The target was a SWIM-type domain-containing protein from a Thermoprotei archaeon.

Target sequence: MSGTTEEAIDYTKAYVELEHTLTVPQILSELGVDLSTRRIYRPLGDFMVYLNQRRFKVIELRRRYIECFVKGWTGEYRVIVDLKRLHYYCSCPHSRIRRALCKHVLLALELYCYLRQEIGDVAEFLREYLDRIVEW

Starting minibinder: QSAELARREKELRRFFSRELERIAEEIERTKDEEEEERLYREFASFLKQLIFIMKAFREALREQ

Co-folded model of the target and the binder:
């Protein structure tokens, strides 16, 4: 019995198709967010860089819940998203101090959409918090 | 036909995904603030085009 296998997803297999899936930006567009706005495209650009460089490690994945570490430019951040309670946490300064919906949480949501194949819960979460997306 | 539309959509997604990946790599390498901002705006433009195309293909497939 291996808790790592059931709760820690094999990153290599899970991310083979990530370059073809940008679910979070699509949801934001469907919600009426203008992706040409600087406060939106800056974090989304960083989100893409982080995906390309595999700057993440999924720690726990459950229905409506994901926990991961994200390796940022200047530090490593713990990210928790509870989609059932519509709650998130990121240890980065923007989220911890200003309650921003940072690029690290956006990355965790993309991983969740890909790994769980569940978009509706993420859409509800983003509808609640999209006004908290800020540039760095 | 439906199969052909799906193949065309996949080809376009791969093309735009590669362009987005290229832009992301350039962002990582640039040190000039003005060039960096230009790259982020280019990223946004390609991302919007990809989303528009994917929506159009999705609608075309549903009409069948």
């Amino acid at each position: 019995m291996s808790g790592t296998t059931e709760e820690a997803i094999d990153y290599t297999k899970a991310y083979v198709e990530l370059e073809h899936t940008l679910t979070v930006p699509q949801i934001l567009s469907e919600l009426g967010v203008d992706l040409s706005t600087r406060r939106i495209y800056r974090p989304l650009g960083d989100f893409m860089v982080y995906l390309n460089q595999r700057r993440f490690k999924v720690i726990e994945l459950r229905r409506r819940y994901i926990e991961c570490f994200v390796k940022g430019w200047t530090g490593e951040y713990r990210v928790i998203v509870d989609l059932k309670r519509l709650h998130y946490y990121c240890s980065c300064p923007h989220s911890r101090i200003r309650r921003a919906l940072c690029k690290h949480v956006l990355l965790a949501l993309e991983l969740y959409c890909y790994l769980r194949q569940e978009i509706g819960d993420v859409a509800e979460f983003l509808r609640e918090y999209l006004d908290r997306i800020v540039e760095w | 036909q439906s199969a052909e539309l799906a193949r065309r959509e996949k080809e376009l997604r791969r093309f735009f995904s590669r362009e987005l990946e290229r832009i992301a790599e350039e962002i990582e390498r640039t040190k000039d603030e003005e060039e960096e901002e230009r790259l982020y705006r280019e990223f946004a433009s390609f991302l919007k085009q990809l989303i528009f195309i994917m929506k159009a293909f999705r609608e075309a497939l549903r009409e069948q």

All structures and binding effects described here were computed, not measured.

## Trial 1: S2L/E21S/E28Y/F43M

Binder Glu21 touched target Asn52 near the like-charged Glu19. Binder Glu28 met target Gln53 and Trp73, binder Phe43 lay against target Leu44, Gly45 and Met48, and binder Ser2 had no steady contact. Carrying S2L/E21S/E28Y/F43M, the design was predicted to bind more strongly than the start and became the baseline.

Binder Ser21 hydrogen-bonded to target Asn52, the new tyrosine rested on target Gln53 and Trp73, and the methionine kept target Met48. Reduced charge repulsion and aromatic packing may both have helped.

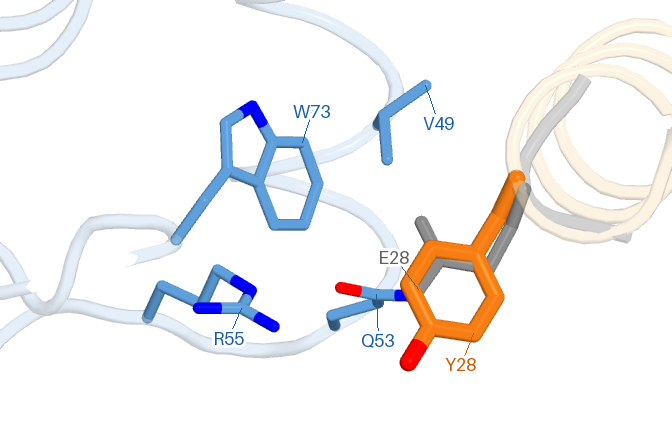
E28Y near target Gln53 and Trp73, with the old side chain gray, the new one orange and target residues blue. Throughout, dashed lines are the polar contacts of just the one model drawn; the description keeps to bonds found in a majority of the models.

## Trial 2: R13H/I27F/E36I

Binder Arg13 hydrogen-bonded to the backbone of target His20, binder Ile27 touched target Val49, and binder Glu36 formed a salt bridge with target Arg42. After R13H/I27F/E36I, the binder showed a predicted loss in affinity, so the baseline stood.

The histidine kept the backbone bond and the phenylalanine reached target Trp73, but the isoleucine found no steady partner. Binder Lys48 also lost its salt bridge to target Asp34, so disturbed charge pairing possibly contributed.

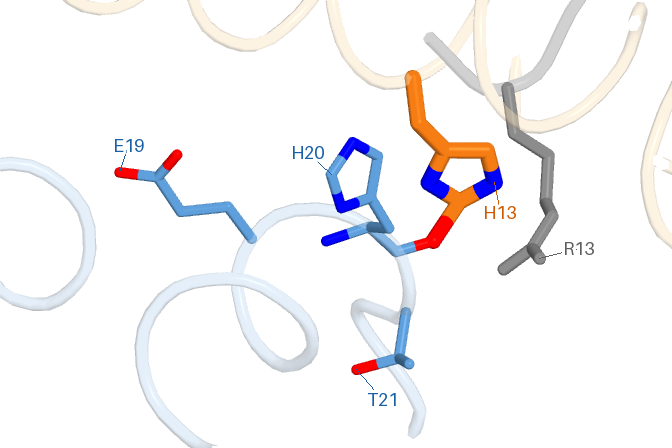
R13H beside target Glu19, His20 and Thr21.

## Trial 3: A24W/Y40W

Binder Ala24 sat against target Val49 and Asn52. Binder Tyr40 lay across target Tyr41, Arg42 and Gly45 and hydrogen-bonded to target Asp46. Our model estimated that A24W/Y40W greatly diminished binding, and it was dropped.

The variant could not be placed reliably on the target. Tryptophan may have been too bulky at either site.

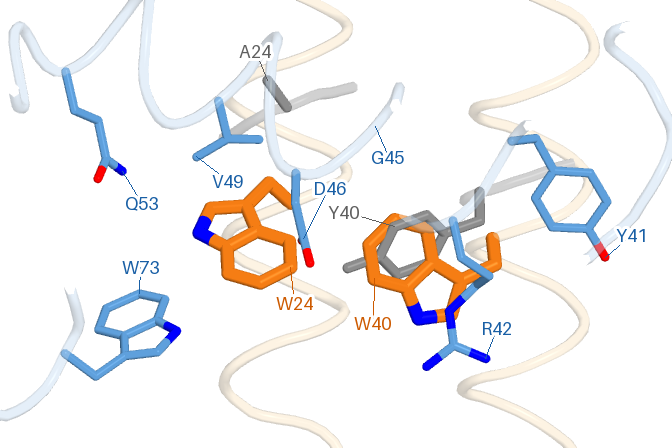
Y40W and A24W with target Tyr41, Asp46, Val49 and Trp73.

## Trial 4: E37Y/Y40W

Binder Tyr40 changed again, alongside binder Glu37, which formed salt bridges with target Arg38 and Arg42 and a hydrogen bond with target Tyr41. The E37Y/Y40W variant's predicted affinity sank far below the baseline, which was retained.

Again, no trustworthy arrangement emerged. Removing an acid beside the target's arginines, or the hydroxyl facing its Asp46, could have been costly.

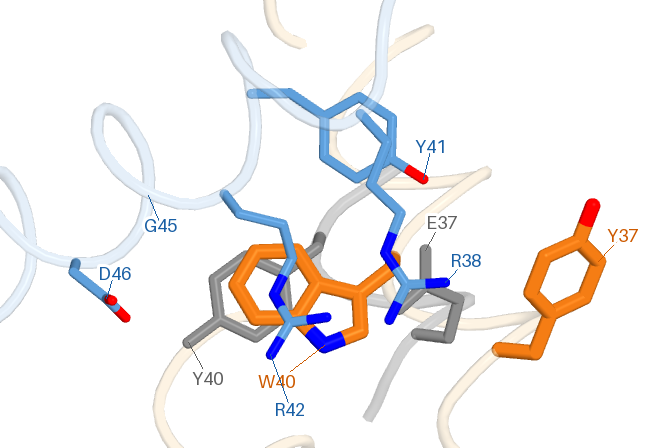
Y40W and E37Y with target Arg38, Tyr41, Arg42 and Asp46.

## Trial 5: Y28F/E36Q/A44D

Binder Tyr28 touched target Gln53 and Trp73, binder Glu36 paired with target Arg42, and binder Ala44 sat against target Tyr41. Compared with the baseline, Y28F/E36Q/A44D produced much looser modelled binding and was discarded.

The new contacts were too uncertain to read. Pressing a charged aspartate against an aromatic ring was one plausible penalty, and neutralizing the glutamate another.

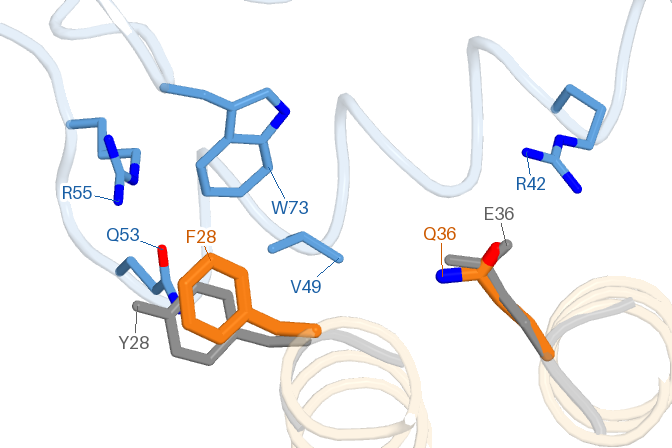
Y28F and E36Q, laid onto the earlier design's pose, near target Arg42, Gln53 and Trp73.

## Trial 6: E36F/Y40T/L47I/K48L

Binder Glu36 and Tyr40 both met target Arg42, binder Leu47 touched target Pro25, and binder Lys48 engaged target Asp34, Leu35 and Ser36. Carrying E36F/Y40T/L47I/K48L, the design was predicted to be a far weaker binder and was set aside.

The threonine no longer reached target Gly45 or Asp46, and binder Leu48 kept only target Leu35. The phenylalanine leaned on target Arg42 and the isoleucine on target Leu44 and Met48, but nonpolar contact apparently could not replace the lost polar bonds.

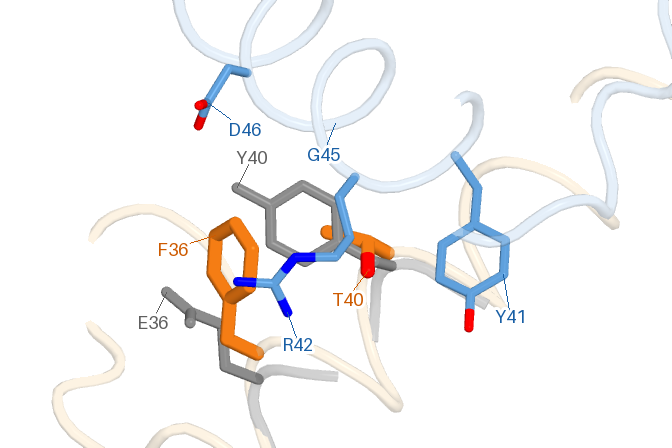
Y40T and E36F beside target Tyr41, Arg42, Gly45 and Asp46.

## Trial 7: R13Y/A24T/E36L/L50H

Binder Arg13, Ala24 and Glu36 contacted target His20, Val49 and Arg42, respectively, while binder Leu50 grazed target Leu22. After R13Y/A24T/E36L/L50H, computed affinity fell, leaving the baseline unchanged.

The tyrosine hydrogen-bonded to target Thr21, which the histidine only brushed, and the threonine bonded to target Asn52. These gains may have been outweighed by lost bonds to the target backbone at Glu19 and His20, and by lost salt bridges.

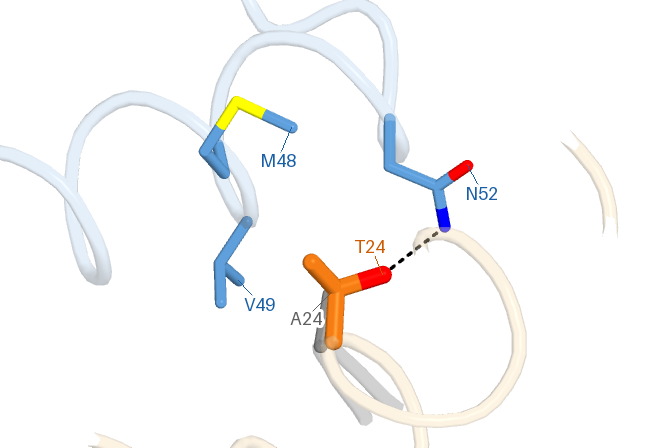
A24T among target Met48, Val49 and Asn52.

## Trial 8: R14K/I27S/Y28E/M54E

Binder Arg14, Ile27 and Tyr28 rested on target His20, Val49 and Trp73, respectively, and binder Met54 skimmed target Gln26. Our model estimated that R14K/I27S/Y28E/M54E diminished binding, so it was not kept.

The lysine and serine made no steady contact, and both glutamates scarcely reached the target. The polar replacements probably gave up useful packing around target Val49 and Trp73.

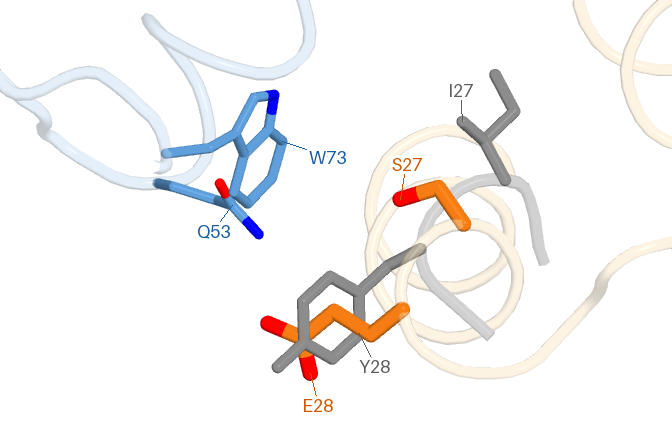
Y28E and I27S near target Gln53 and Trp73, with the old binder laid onto the new pose.

## Trial 9: E25Y/R41Q/R58Y

Binder Glu25 brushed target Asn52, binder Arg41 lay on target Tyr41, and binder Arg58 bonded to target Gln26 and Glu30. The E25Y/R41Q/R58Y variant's expected affinity dropped below the baseline, which stayed.

The glutamine added a hydrogen bond to target Tyr41, but binder Tyr25 remained peripheral and binder Tyr58 had no steady partner. Losing the salt bridge to target Glu30 was a plausible cost.

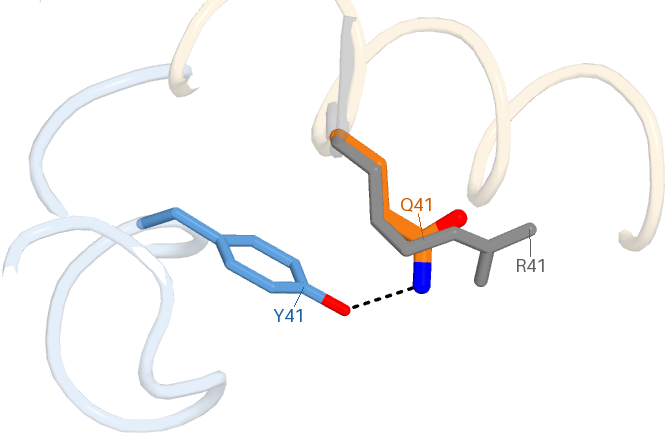
R41Q against target Tyr41.

## Trial 10: E36L/Y40S

Binder Glu36 paired with target Arg42, beside the broad patch covered by binder Tyr40. Relative to the baseline, E36L/Y40S produced far looser predicted binding and was rejected.

The leucine still touched target Arg42, which gained a salt bridge from binder Glu33, but the serine reached only target Tyr41. With the charge pair replaced, the missing tyrosine seemed the likelier cause, though it was never changed alone.

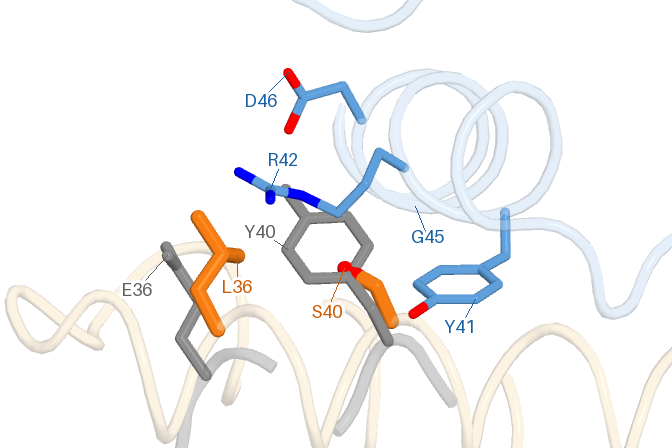
Y40S and E36L facing target Tyr41, Arg42, Gly45 and Asp46.

## Trial 11: I27V/L47Q/I51N/M54L

Binder Leu47 and Ile51 both pressed on target Pro25, binder Ile27 met target Val49, and binder Met54 grazed target Gln26. Carrying I27V/L47Q/I51N/M54L, the binder was predicted to be much weaker and went no further.

The valine and leucine preserved their predecessors' contacts. The glutamine touched target Pro25 and Leu35, and the asparagine hydrogen-bonded to the target's Pro25 backbone and Ser29. Stripping water from these amides may have cost more than the new bonds repaid.

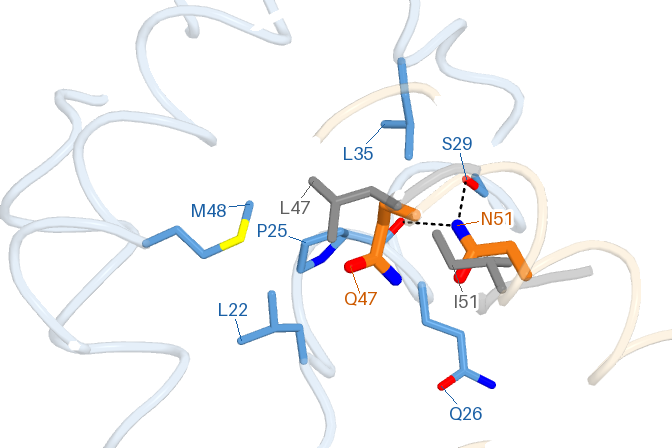
I51N and L47Q around target Pro25, Gln26, Ser29 and Leu35.

## Trial 12: E33G/L50Y

Binder Glu33 had no steady contact, and binder Leu50 only just reached target Leu22. After E33G/L50Y, the binder showed a predicted gain in affinity and became the new baseline.

The tyrosine settled against target Thr21 and Leu22 and hydrogen-bonded to the target backbone at His20 and Thr21, while the glycine made no lasting contact. A ring tipped with a hydroxyl plausibly suited this exposed backbone, although the substitutions were not tested separately.

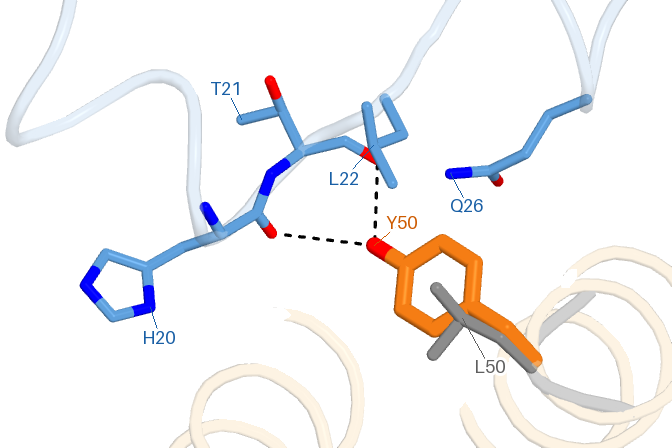
L50Y beside target His20, Thr21, Leu22 and Gln26.

## Trial 13: R13L/E37D/A44G

Binder Arg13 bonded to target His20, binder Glu37 bridged target Arg38 and Arg42, and binder Ala44 touched target Tyr41. Our model estimated that R13L/E37D/A44G weakened binding, so the baseline held.

The aspartate kept the salt bridges but stopped packing against target Arg38. The leucine lost the backbone bond, and the glycine hardly reached target Tyr41. Shorter side chains probably left a less snug fit.

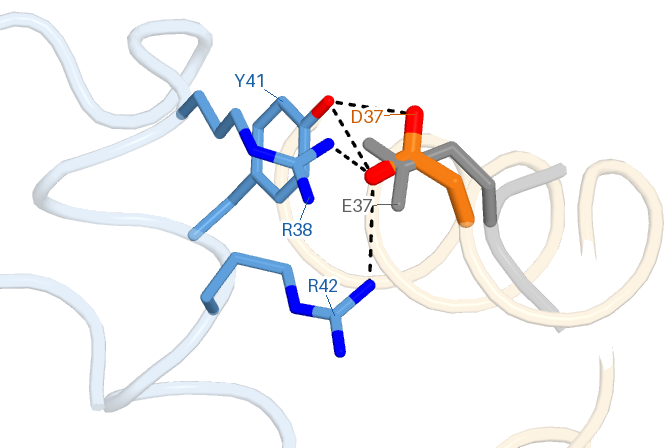
E37D with target Arg38, Tyr41 and Arg42.

## Trial 14: R13I/M43W/K48Y

Binder Arg13 engaged target His20, binder Met43 touched target Met48, and binder Lys48 held the target loop from Asp34 to Ser36. The R13I/M43W/K48Y variant's computed affinity fell below the baseline, and it was dropped.

The tryptophan added contact with target Leu44 and Gly45, but the tyrosine let go of the loop and the isoleucine touched target His20 without bonding. The polar losses may have outweighed the extra packing.

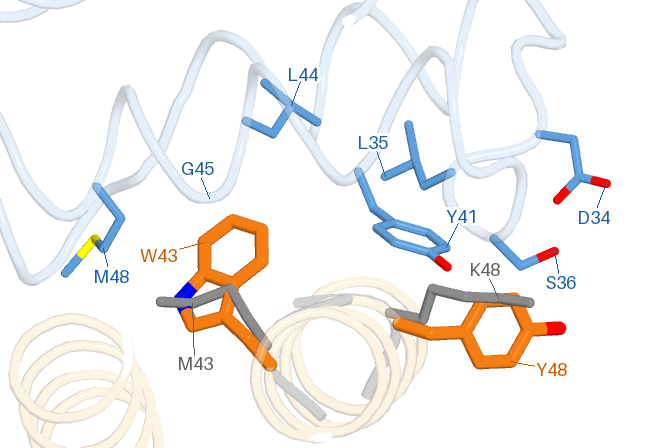
M43W and K48Y near target Asp34, Ser36, Leu44 and Met48.

## Trial 15: R41K/E42K/I51A

Binder Arg41 lay on target Tyr41, binder Glu42 had no steady partner, and binder Ile51 touched target Pro25, Gln26 and Ser29. Compared with the baseline, R41K/E42K/I51A produced tighter predicted binding and was carried forward.

Binder Lys41 kept target Tyr41, binder Lys42 stayed unengaged, and the alanine touched only target Gln26. Binder Leu47 gained target Leu44, and binder Tyr50 moved its backbone bond to target Leu22. The smaller residue perhaps let the helix settle, but the contacts did not clearly explain the gain.

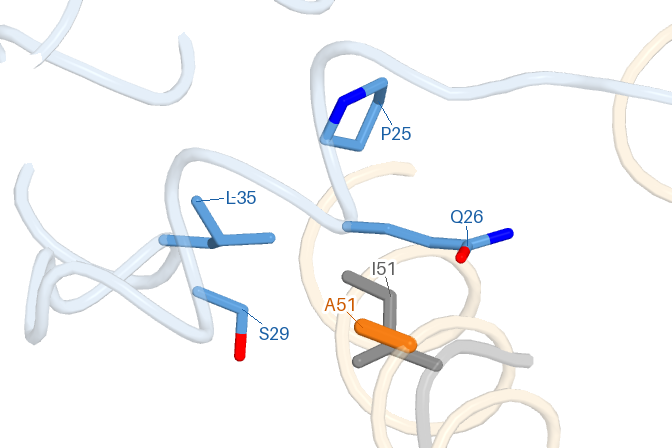
I51A near target Pro25, Gln26, Ser29 and Leu35.

## Trial 16: L20Q/A24L/E36D/A51L

Binder Leu20, Ala24, Glu36 and Ala51 contacted target Met48, Val49, Arg42 and Gln26, respectively. Carrying L20Q/A24L/E36D/A51L, the design was expected to bind far more weakly and was discarded.

Each replacement kept that partner, but binder Leu47 lost target Leu44 and Met48, and binder Tyr50 lost its backbone bond. The leucines may have wedged the surfaces apart, and glutamine probably suited target Met48 poorly.

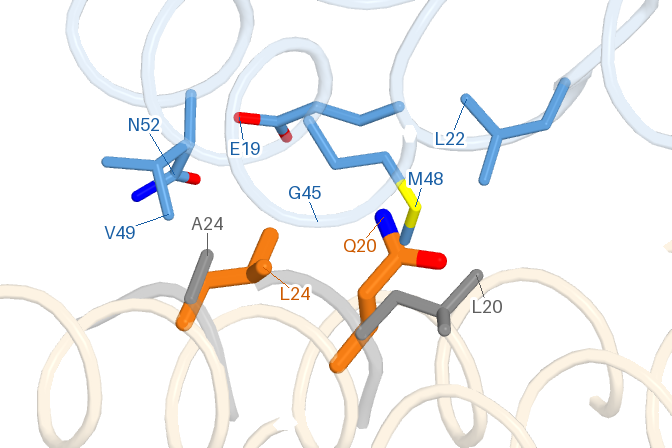
A24L and L20Q near target Met48, Val49 and Asn52.

## What the predictions favor

The best design came from trial 15 and also carried the substitutions of trials 1 and 12. Its predicted binding was far better than the start's.

Final sequence: QLAELARREKELRRFFSRELSRIAEEIYRTKDGEEEERLYKKMASFLKQYAFIMKAFREALREQ

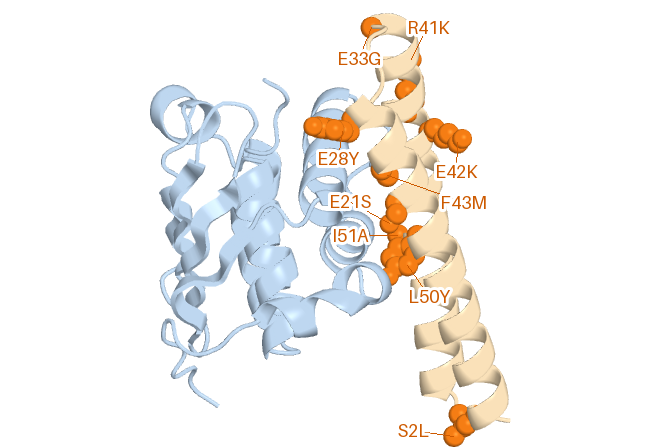
The final complex, with the target pale blue, the binder pale orange and side chains that differ from the start as orange spheres.

Because substitutions always came in groups, these preferences are inferences. The predictions favor binder Tyr40 reaching target Asp46, glutamates at binder positions 36 and 37 facing the target's arginines, and binder Lys48 and Arg58 opposite target Asp34 and Glu30. They also favor binder Arg13 and Tyr50 bonding to the target backbone, binder Tyr28 against target Trp73, and a neutral binder Ser21 beside target Asn52.

Around target Pro25, Met48 and Val49, they favor nonpolar side chains at binder positions 20, 27, 43 and 47, with compact alanines at 24, 44 and 51. They argue against enlarging those alanines, putting polar groups into the nonpolar patch, replacing binder Tyr40, or trading salt bridges for hydrophobic bulk.